# Mutating a minibinder against a Paludibacter acetyltransferase

The target is a GCN5-related N-acetyltransferase from Paludibacter, possibly one domain of it: MLSFHRINNVSDLLFSNLFNLYALAFPTAERRTWAGLEYELNYEKRFFAQAILRDEKFVGLLNYWTFDRFFYIEHFAVSPTMRDQHIGTEALKMFKEQTKLPVVFEVEMPVDTTAIRRIQFYERLGFSVISHNYAQPPYEGDDFLIPMQLMCNDKHFAETHFGLIKETLYDKVYHYKEDRPLTPKEELESS

The starting design is a 65-residue minibinder: MDDDDDDDEDELAIDLIRSLPEEQKADALEFLGRDDVEDVTYADARRFIRELRSQPMIKGASFDD

Backbone model:
């Protein structure tokens, strides 16, 4: 039976399991450092780190953010187990049932067979690729954007409110300001 | 990271397995067909990593470095 165990700080006995899986599952450009994740746990009230447990055993992680109009899954990974090859499906279904708002996440561009299969997996779970162009802002220490796609289980919401979603992620998750031309009003105020 | 990330990843995977609580370590070793983490080879570590990266992931980049 799956359950979620919320990790509130790095002294939680399951934190090292979560971070070890996290570091192995995600390239550095797409994840936080240990210190970065510790900061999020201590100071980001909208951020939740969760161990996924099956029969009280650590089997994965699902780290997410709560916003007013949607949930955002930042990282999701399942450790190999010999018992149940459907843990990822069950965890995402359980998360969707516990959340009453649209769920949004980033995926790699479909440039190889692995990326295509992941998108197809999420499509089978009721998520859709959102048609707007998107790129992940850099985490600390990096200086480039990574082209990606957004997916959401409420396509109409995400297509209609793409600007809100992007602005929220850039501001609250990545603390990133896009370079853009100033409007005439903004030019007057900056001088 | 350096040119030989595969060897570093293999060591990380073995270290991950070694550091797991005893019940979870036993599950990983059973998946690999080993009795003791000290018997885990680099080939076993690559099997563990490939199984990990074959699971649903968000976000999931290819590790092409």
């Amino acid at each position: 039976m799956l359950s979620f165990h919320r990790i509130n700080n790095v002294s939680d006995l399951l934190f090292s399991n979560l971070f070890n899986l996290y570091a192995l599952a995600f390239p550095t450009a797409e994840r936080r450092t240990w210190a970065g994740l510790e900061y999020e746990l201590n100071y980001e009230k909208r951020f939740f780190a969760q161990a996924i447990l099956r029969d009280e055993k650590f089997v994965g992680l699902l780290n997410y953010w709560t916003f007013d109009r949607f949930f955002y899954i930042e990282h999701f990974a399942v450790s190999p187990t010999m018992r149940d090859q459907h843990i990822g499906t069950e965890a995402l279904k359980m998360f969707k049932e516990q959340t009453k708002l649209p769920v949004v996440f980033e995926v790699e561009m479909p440039v190889d067979t692995t990326a295509i299969r992941r998108i197809q997996f999420y499509e089978r779970l009721g998520f859709s690729v959102i048609s707007h162009n998107y790129a992940q802002p850099p985490y600390e220490g990096d200086d480039f954007l990574i082209p990606m796609q957004l997916m959401c289980n409420d396509k109409h919401f995400a297509e209609t409110h793409f600007g809100l979603i992007k602005e929220t992620l850039y501001d609250k998750v990545y603390h990133y300001k896009e370079d853009r031309p100033l409007t005439p009003k903004e030019e007057l105020e900056s001088s | 990271m350096d040119d030989d990330d595969d060897d570093d990843e293999d060591e990380l995977a073995i270290d991950l397995i070694r550091s797991l609580p005893e019940e979870q370590k036993a599950d990983a070793l059973e998946f690999l067909g080993r009795d003791d983490v000290e018997d885990v080879t680099y080939a076993d570590a690559r099997r563990f990593i490939r199984e990990l990266r074959s699971q649903p992931m968000i976000k999931g980049a290819s590790f092409d470095d």

The binder's three helices lie against the target's Leu24, Lys57, Phe58 and the loop around Pro80. Its C-terminal loop reaches farther, toward the target's Phe76, Phe105, Glu106 and Tyr122. All structures and binding changes here are computed predictions, not experimental observations.

## Round 1: D27K, E30Y and K59Y

The D27K, E30Y, K59Y variant is predicted to lose much of the starting design's affinity. It has no reliable bound position, so we can only reason from the old contacts.

The binder's Asp27 forms salt bridges with the target's Lys57 and Arg83, which a lysine would probably repel. The binder's Lys59 pairs with the target's Glu106 and hydrogen-bonds to its Gln136, Tyr139 and Tyr174, a network that a neutral ring is unlikely to reproduce. Either mutation could be costly, whereas the binder's Glu30 has no steady contact to lose.

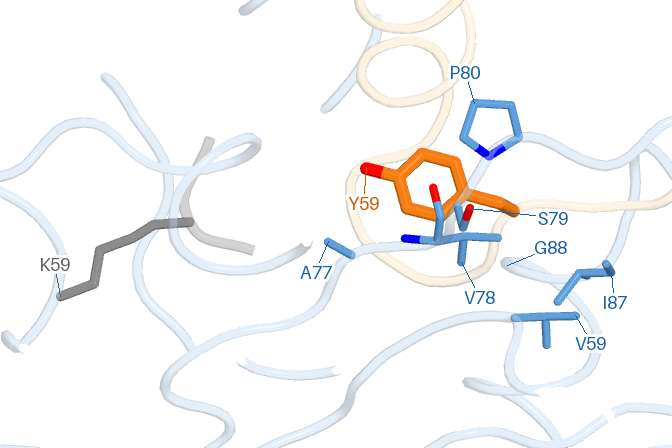
K59Y, with the variant laid onto the earlier pose near the target's Ala77, Val78 and Pro80; old side chains are gray, new ones orange and target residues blue. Each close-up shows one of several predicted models, with close polar atoms joined by dashes; the text goes by what most predictions agree on, which may be fewer bonds.

## Round 2: L52F, I58L and F63N

In the modelled complex, the L52F, I58L, F63N variant binds far less favorably than the current lead, still the starting design. Its placement is uncertain.

The binder's Leu52 sits among the target's Leu21, Leu24, Ala25 and Pro80, where a ring may be too bulky. Its Ile58 fits against the target's Ile73, Phe76, Phe105 and Tyr122 and pairs backbones with Phe76. Leucine branches differently and may suit this strand-like arrangement less well. F63N also removes a ring from the target's Ala25, Phe26 and Pro27, so the causes cannot be separated.

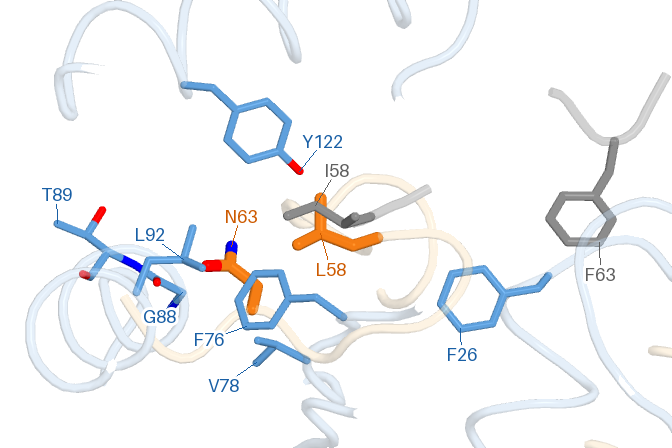
I58L and F63N, with the variant laid onto the earlier pose near the target's Phe26, Phe76 and Tyr122.

## Round 3: M57Q and A61S

Given M57Q and A61S, the binder is predicted to hold the target more strongly. This variant becomes the current lead.

Glutamine has roughly methionine's reach but a polar tip. The binder's Gln57 gives up packing against the target's Phe26 and Arg118, keeps Ala25, Ala77 and the backbone bond to Tyr122, and adds a hydrogen bond to the Ala25 backbone. The binder's Ser61 makes less extensive contact than alanine did, but retains its backbone bond to the target's Glu30 and its packing on Glu108. The new hydrogen bond is a plausible source of the gain, though neither mutation is tested alone.

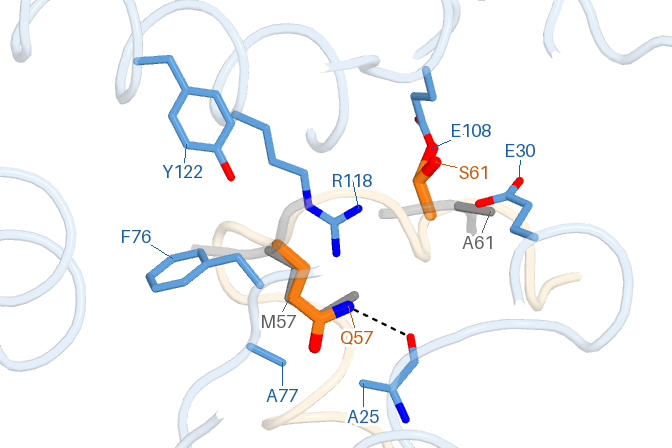
M57Q and A61S beside the target's Ala25, Glu30, Ala77, Glu108 and Tyr122.

## Round 4: F48E and I58D

With F48E and I58D, the binder is expected to bind far less tightly, and no dependable pose emerges.

Both mutations put a carboxylate on a nonpolar surface. The binder's Phe48 rests on the target's Pro80, and its Ile58 occupies the largely aromatic pocket around the target's Phe76 and Phe105. Burying a charge without a partner is expensive, which makes Asp58 the likelier problem.

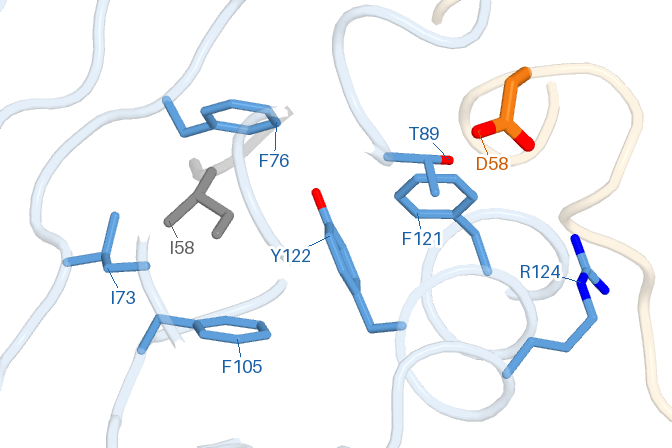
I58D, with the variant laid onto the earlier pose near the target's Ile73, Phe76, Phe105 and Tyr122.

## Round 5: F48A, R53N, Q55Y and D64N

With F48A, R53N, Q55Y and D64N, the prediction is a much less avid binder. Where it would sit is unclear.

In the current lead, Phe48 and Gln55 both touch the target's Pro80, Arg53 hydrogen-bonds to the backbone of the target's Leu24, and Asp64 has no lasting partner. Alanine removes the ring, asparagine probably cannot match arginine's reach, and tyrosine adds bulk at position 55. Several of these effects may add up.

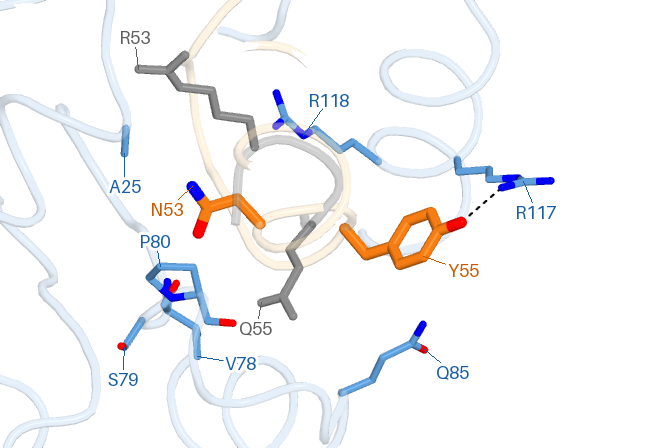
Q55Y and R53N near the target's Ala25, Pro80 and Arg118.

## Round 6: S19T and S62R

For S19T with S62R, the prediction is essentially no change in affinity. The current lead stays.

Both positions are peripheral. The binder's residue 19 only grazes the target's Asn17 and Phe58, and as threonine also Lys57. Its Arg62 comes near the target's Glu30 and Glu108 but forms no salt bridge. Placing a positive charge near acids is evidently not enough here.

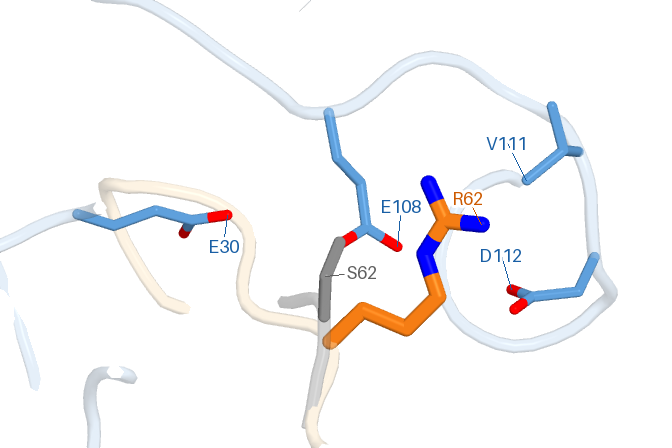
S62R near the target's Glu30, Glu108 and Asp112.

## Round 7: E51K and R53M

The E51K, R53M variant loses predicted affinity and is set aside.

The binder's Lys51 still touches the target's Pro80 but loses the glutamate's contact with Met82. Its Met53 keeps the backbone bond to the target's Arg118, which needs no particular side chain, but cannot donate arginine's hydrogen bond to the Leu24 backbone. That loss may matter, although the charge reversal and rearranged contacts along the first helix could contribute.

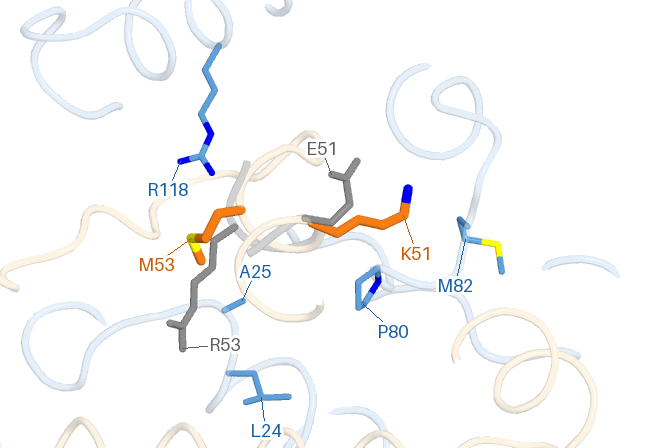
E51K and R53M beside the target's Leu24, Pro80, Met82 and Arg118.

## Round 8: L12F and A26G

Modelled with the target, the L12F, A26G variant binds less favorably than the current lead.

The binder's Leu12 lies against the target's Asn20 and Leu24, whereas the larger phenylalanine leaves both for Ala23. The binder's position 26 has no steady target contact either way, but glycine tends to weaken helices. Poorer packing, a looser second helix or both could be responsible.

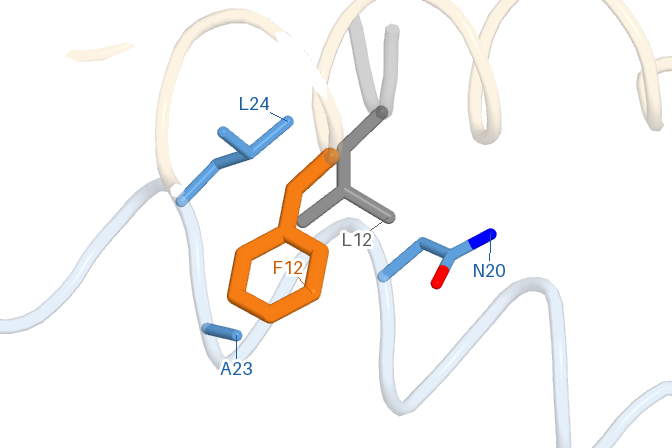
L12F beside the target's Asn20, Ala23 and Leu24.

## Round 9: A13S, I49V and D65N

If the binder takes A13S, I49V and D65N, it is predicted to bind less strongly.

Valine is a carbon shorter than isoleucine, and the binder's residue 49 now only brushes the target's Leu24. Its residue 13 remains marginal and residue 65 remains free. The pose also shifts: the binder's Glu9 and Leu12 leave the target's Leu24 while its Leu16 moves onto it. These contacts do not single out a cause.

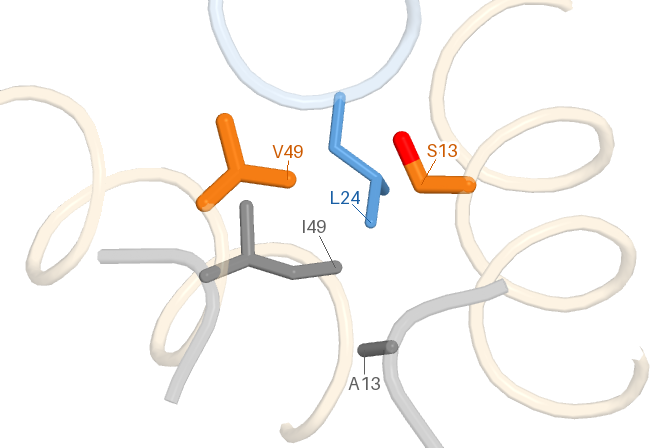
I49V and A13S around the target's Leu24.

## Round 10: L16F, D27F and S61P

With L16F, D27F and S61P, the binder is expected to bind less tightly.

The binder's Phe16 trades the target's Phe58 for Asn20, Leu21 and Leu24, but polar contacts disappear at the other mutated sites. Its Phe27 merely rests on the target's Thr81, where aspartate hydrogen-bonded to Thr81 and Gln85 and paired with Arg83. Its Pro61, lacking an amide hydrogen, loses the backbone bond to the target's Glu30. The added packing apparently does not compensate.

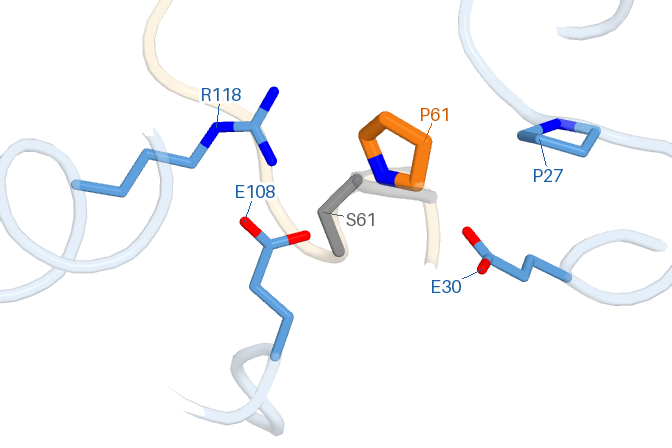
S61P near the target's Pro27, Glu30 and Glu108.

## Round 11: R53V and F63Y

With R53V and F63Y, the binder is predicted to bind much less avidly.

The binder's Val53 keeps the backbone bond to the target's Arg118 but, like methionine, loses the bond to Leu24. Valine is also a poorer helix former. The binder's Tyr63 no longer settles against the target's Ala25, Phe26 and Pro27, perhaps because the hydroxyl is hard to accommodate. Both losses affect the same stretch of target, and they may compound.

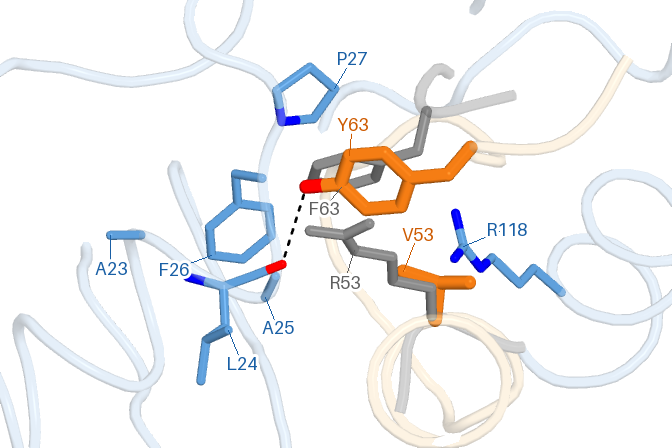
F63Y and R53V near the target's Leu24, Ala25, Phe26 and Pro27.

## Round 12: E23Q, F48Y and I49V

For E23Q, F48Y and I49V, the computed outcome is a gain in affinity. This variant becomes the current lead.

The binder's Glu23 paired with the target's Arg54 and hydrogen-bonded to Gln85. Gln23 instead lies against the target's Lys57 and bonds to the Phe58 backbone, and an amide can donate hydrogen bonds where a carboxylate cannot. The binder's Tyr48 keeps a ring on the target's Pro80. The pose shifts, bringing the binder's Leu16 onto the target's Ala23 and Leu24, and its Leu20 onto Asn20.

Val49 again makes only glancing contact, so I49V cannot be judged from round 9 alone. The gain may come from the repositioning as a whole.

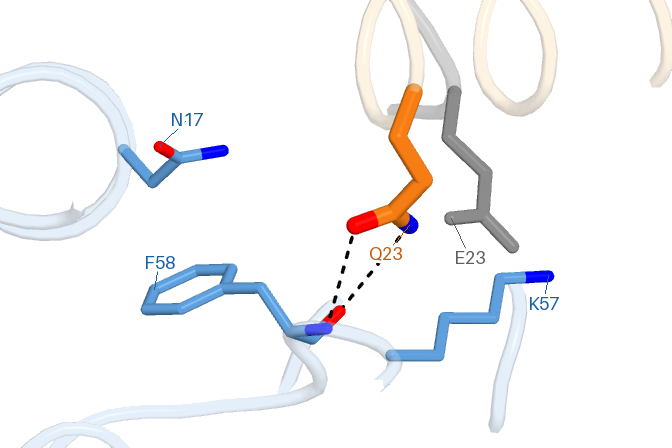
E23Q beside the target's Asn17, Lys57 and Phe58, with the old binder laid onto the new pose.

## Round 13: D5E, A13S, I14L and D27E

The D5E, A13S, I14L, D27E variant gains predicted affinity, and these mutations are carried forward.

The binder's longer Glu27 gives up aspartate's salt bridge with the target's Lys57 and gains a hydrogen bond to Thr81. Its residues 5 and 14 have no steady target contact, and Ser13 only skims the target's Leu24. The contacts do not clearly explain the gain. Glutamate and leucine favor helices more than aspartate and isoleucine do, so a steadier binder is one possibility.

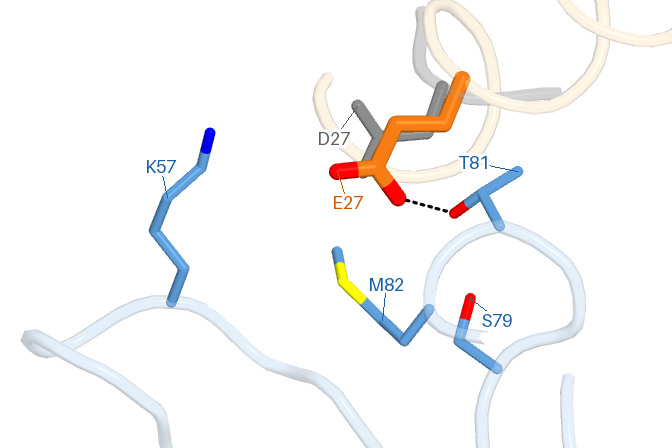
D27E beside the target's Lys57, Ser79, Thr81 and Met82.

## Round 14: I17M, E27T, P56F and Q57L

In the modelled complex, the I17M, E27T, P56F, Q57L variant binds far less favorably than the current lead.

The binder's short Thr27 loses the bond to the target's Thr81. Its Leu57 keeps the packing on the target's Phe26 and Ala77, but loses the hydrogen bond that glutamine makes to Arg118 in the current lead. Its Met17 and Phe56 retain their target partners, Leu24 and Phe121 respectively. The lost polar contacts are plausible causes, and removing proline may also loosen the loop.

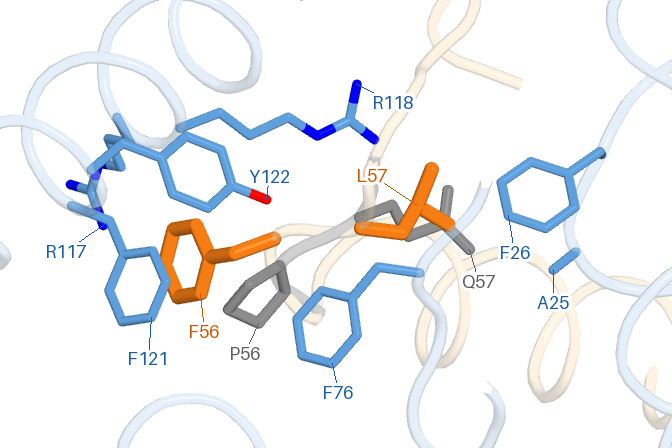
Q57L and P56F near the target's Phe26, Arg118, Phe121 and Tyr122.

## Round 15: Q24Y, I58T and F63L

Given Q24Y, I58T and F63L, the binder is predicted to hold the target less strongly.

The binder's Tyr24 abandons glutamine's hydrogen bonds to the target's Asn17, bonding to the Phe58 backbone instead. Its Thr58 preserves the pairing with the target's Phe76 and even adds hydrogen bonds, but loses packing on Ile73 and Tyr122. Taken with the leucine and aspartate variants, this suggests that the pocket favors isoleucine's shape as well as its hydrophobicity. The binder's residue 63 already lacks steady contact in the current lead, and leucine restores none.

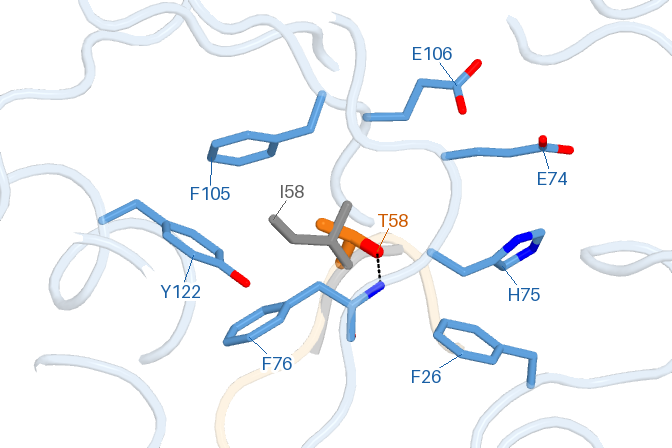
I58T beside the target's Phe76, Phe105 and Tyr122.

## Round 16: L16V and Y48H

With L16V and Y48H, the binder is expected to bind less tightly.

The binder's Val16 still touches the target's Ala23 and Leu24 and adds Asn20, though its branching may strain the helix. The smaller, more polar His48 only grazes the target's Pro80, and the binder's Glu51 loses that proline too. Weaker cover of Pro80 would also fit the variants with glutamate or alanine at position 48.

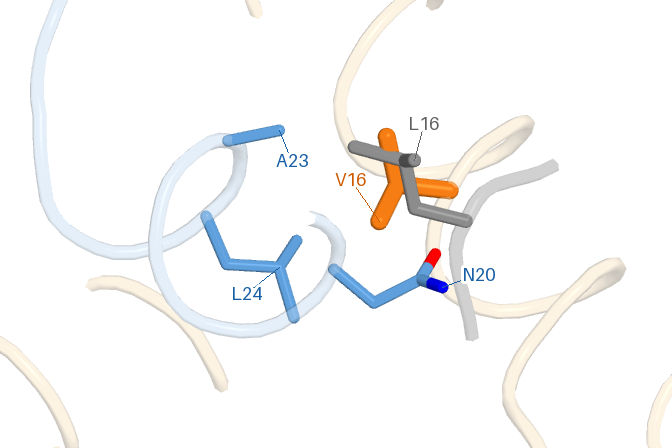
L16V beside the target's Asn20, Ala23 and Leu24.

## What the target wants from a binder

The best design is that of round 13, predicted to bind far better than the start and with a confidently modelled interface. It carries D5E, A13S, I14L, E23Q, D27E, F48Y, I49V, M57Q and A61S.

Its sequence is: MDDDEDDDEDELSLDLIRSLPEQQKAEALEFLGRDDVEDVTYADARRYVRELRSQPQIKGSSFDD

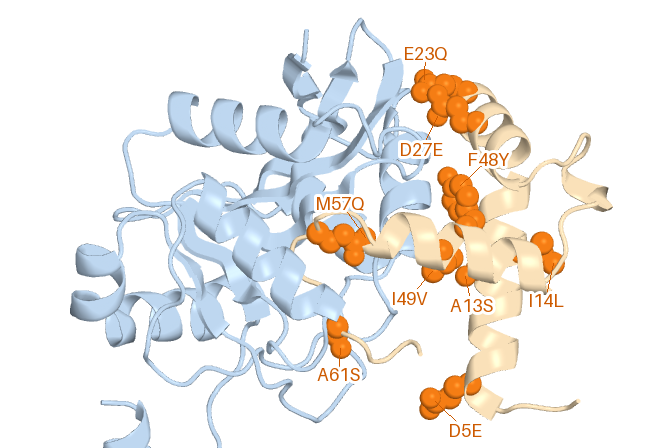
The whole final complex, with the target pale blue, the binder pale orange and side chains that differ from the start as orange spheres.

Every round combines mutations, so preferences at single positions remain inferences. In the binder's loop, the predictions favor Ile58 filling the pocket at the target's Phe76 and Phe105, with Lys59 paired to the target's Glu106. Around them they favor small or moderate polar side chains: Gln57 bonding to the target's Arg118, and Ser61 to its Glu30.

Along the binder's helices, they favor leucines at 16 and 52 against the target's Leu24, a six-membered aromatic ring at 48 on its Pro80, and Arg53 reaching the backbone of its Leu24 and Ala25. On the second helix, they favor glutamines at 23 and 24 for the target's Phe58 backbone and Asn17, and an acid at 27 near its Thr81.

The predictions argue against charging or reshaping the binder's residue 58, shrinking 48, replacing Arg53, removing the acid at 27 or putting proline at 61. The binder's peripheral positions 19 and 62 appear tolerant, but the mutations tried there bring no predicted gain.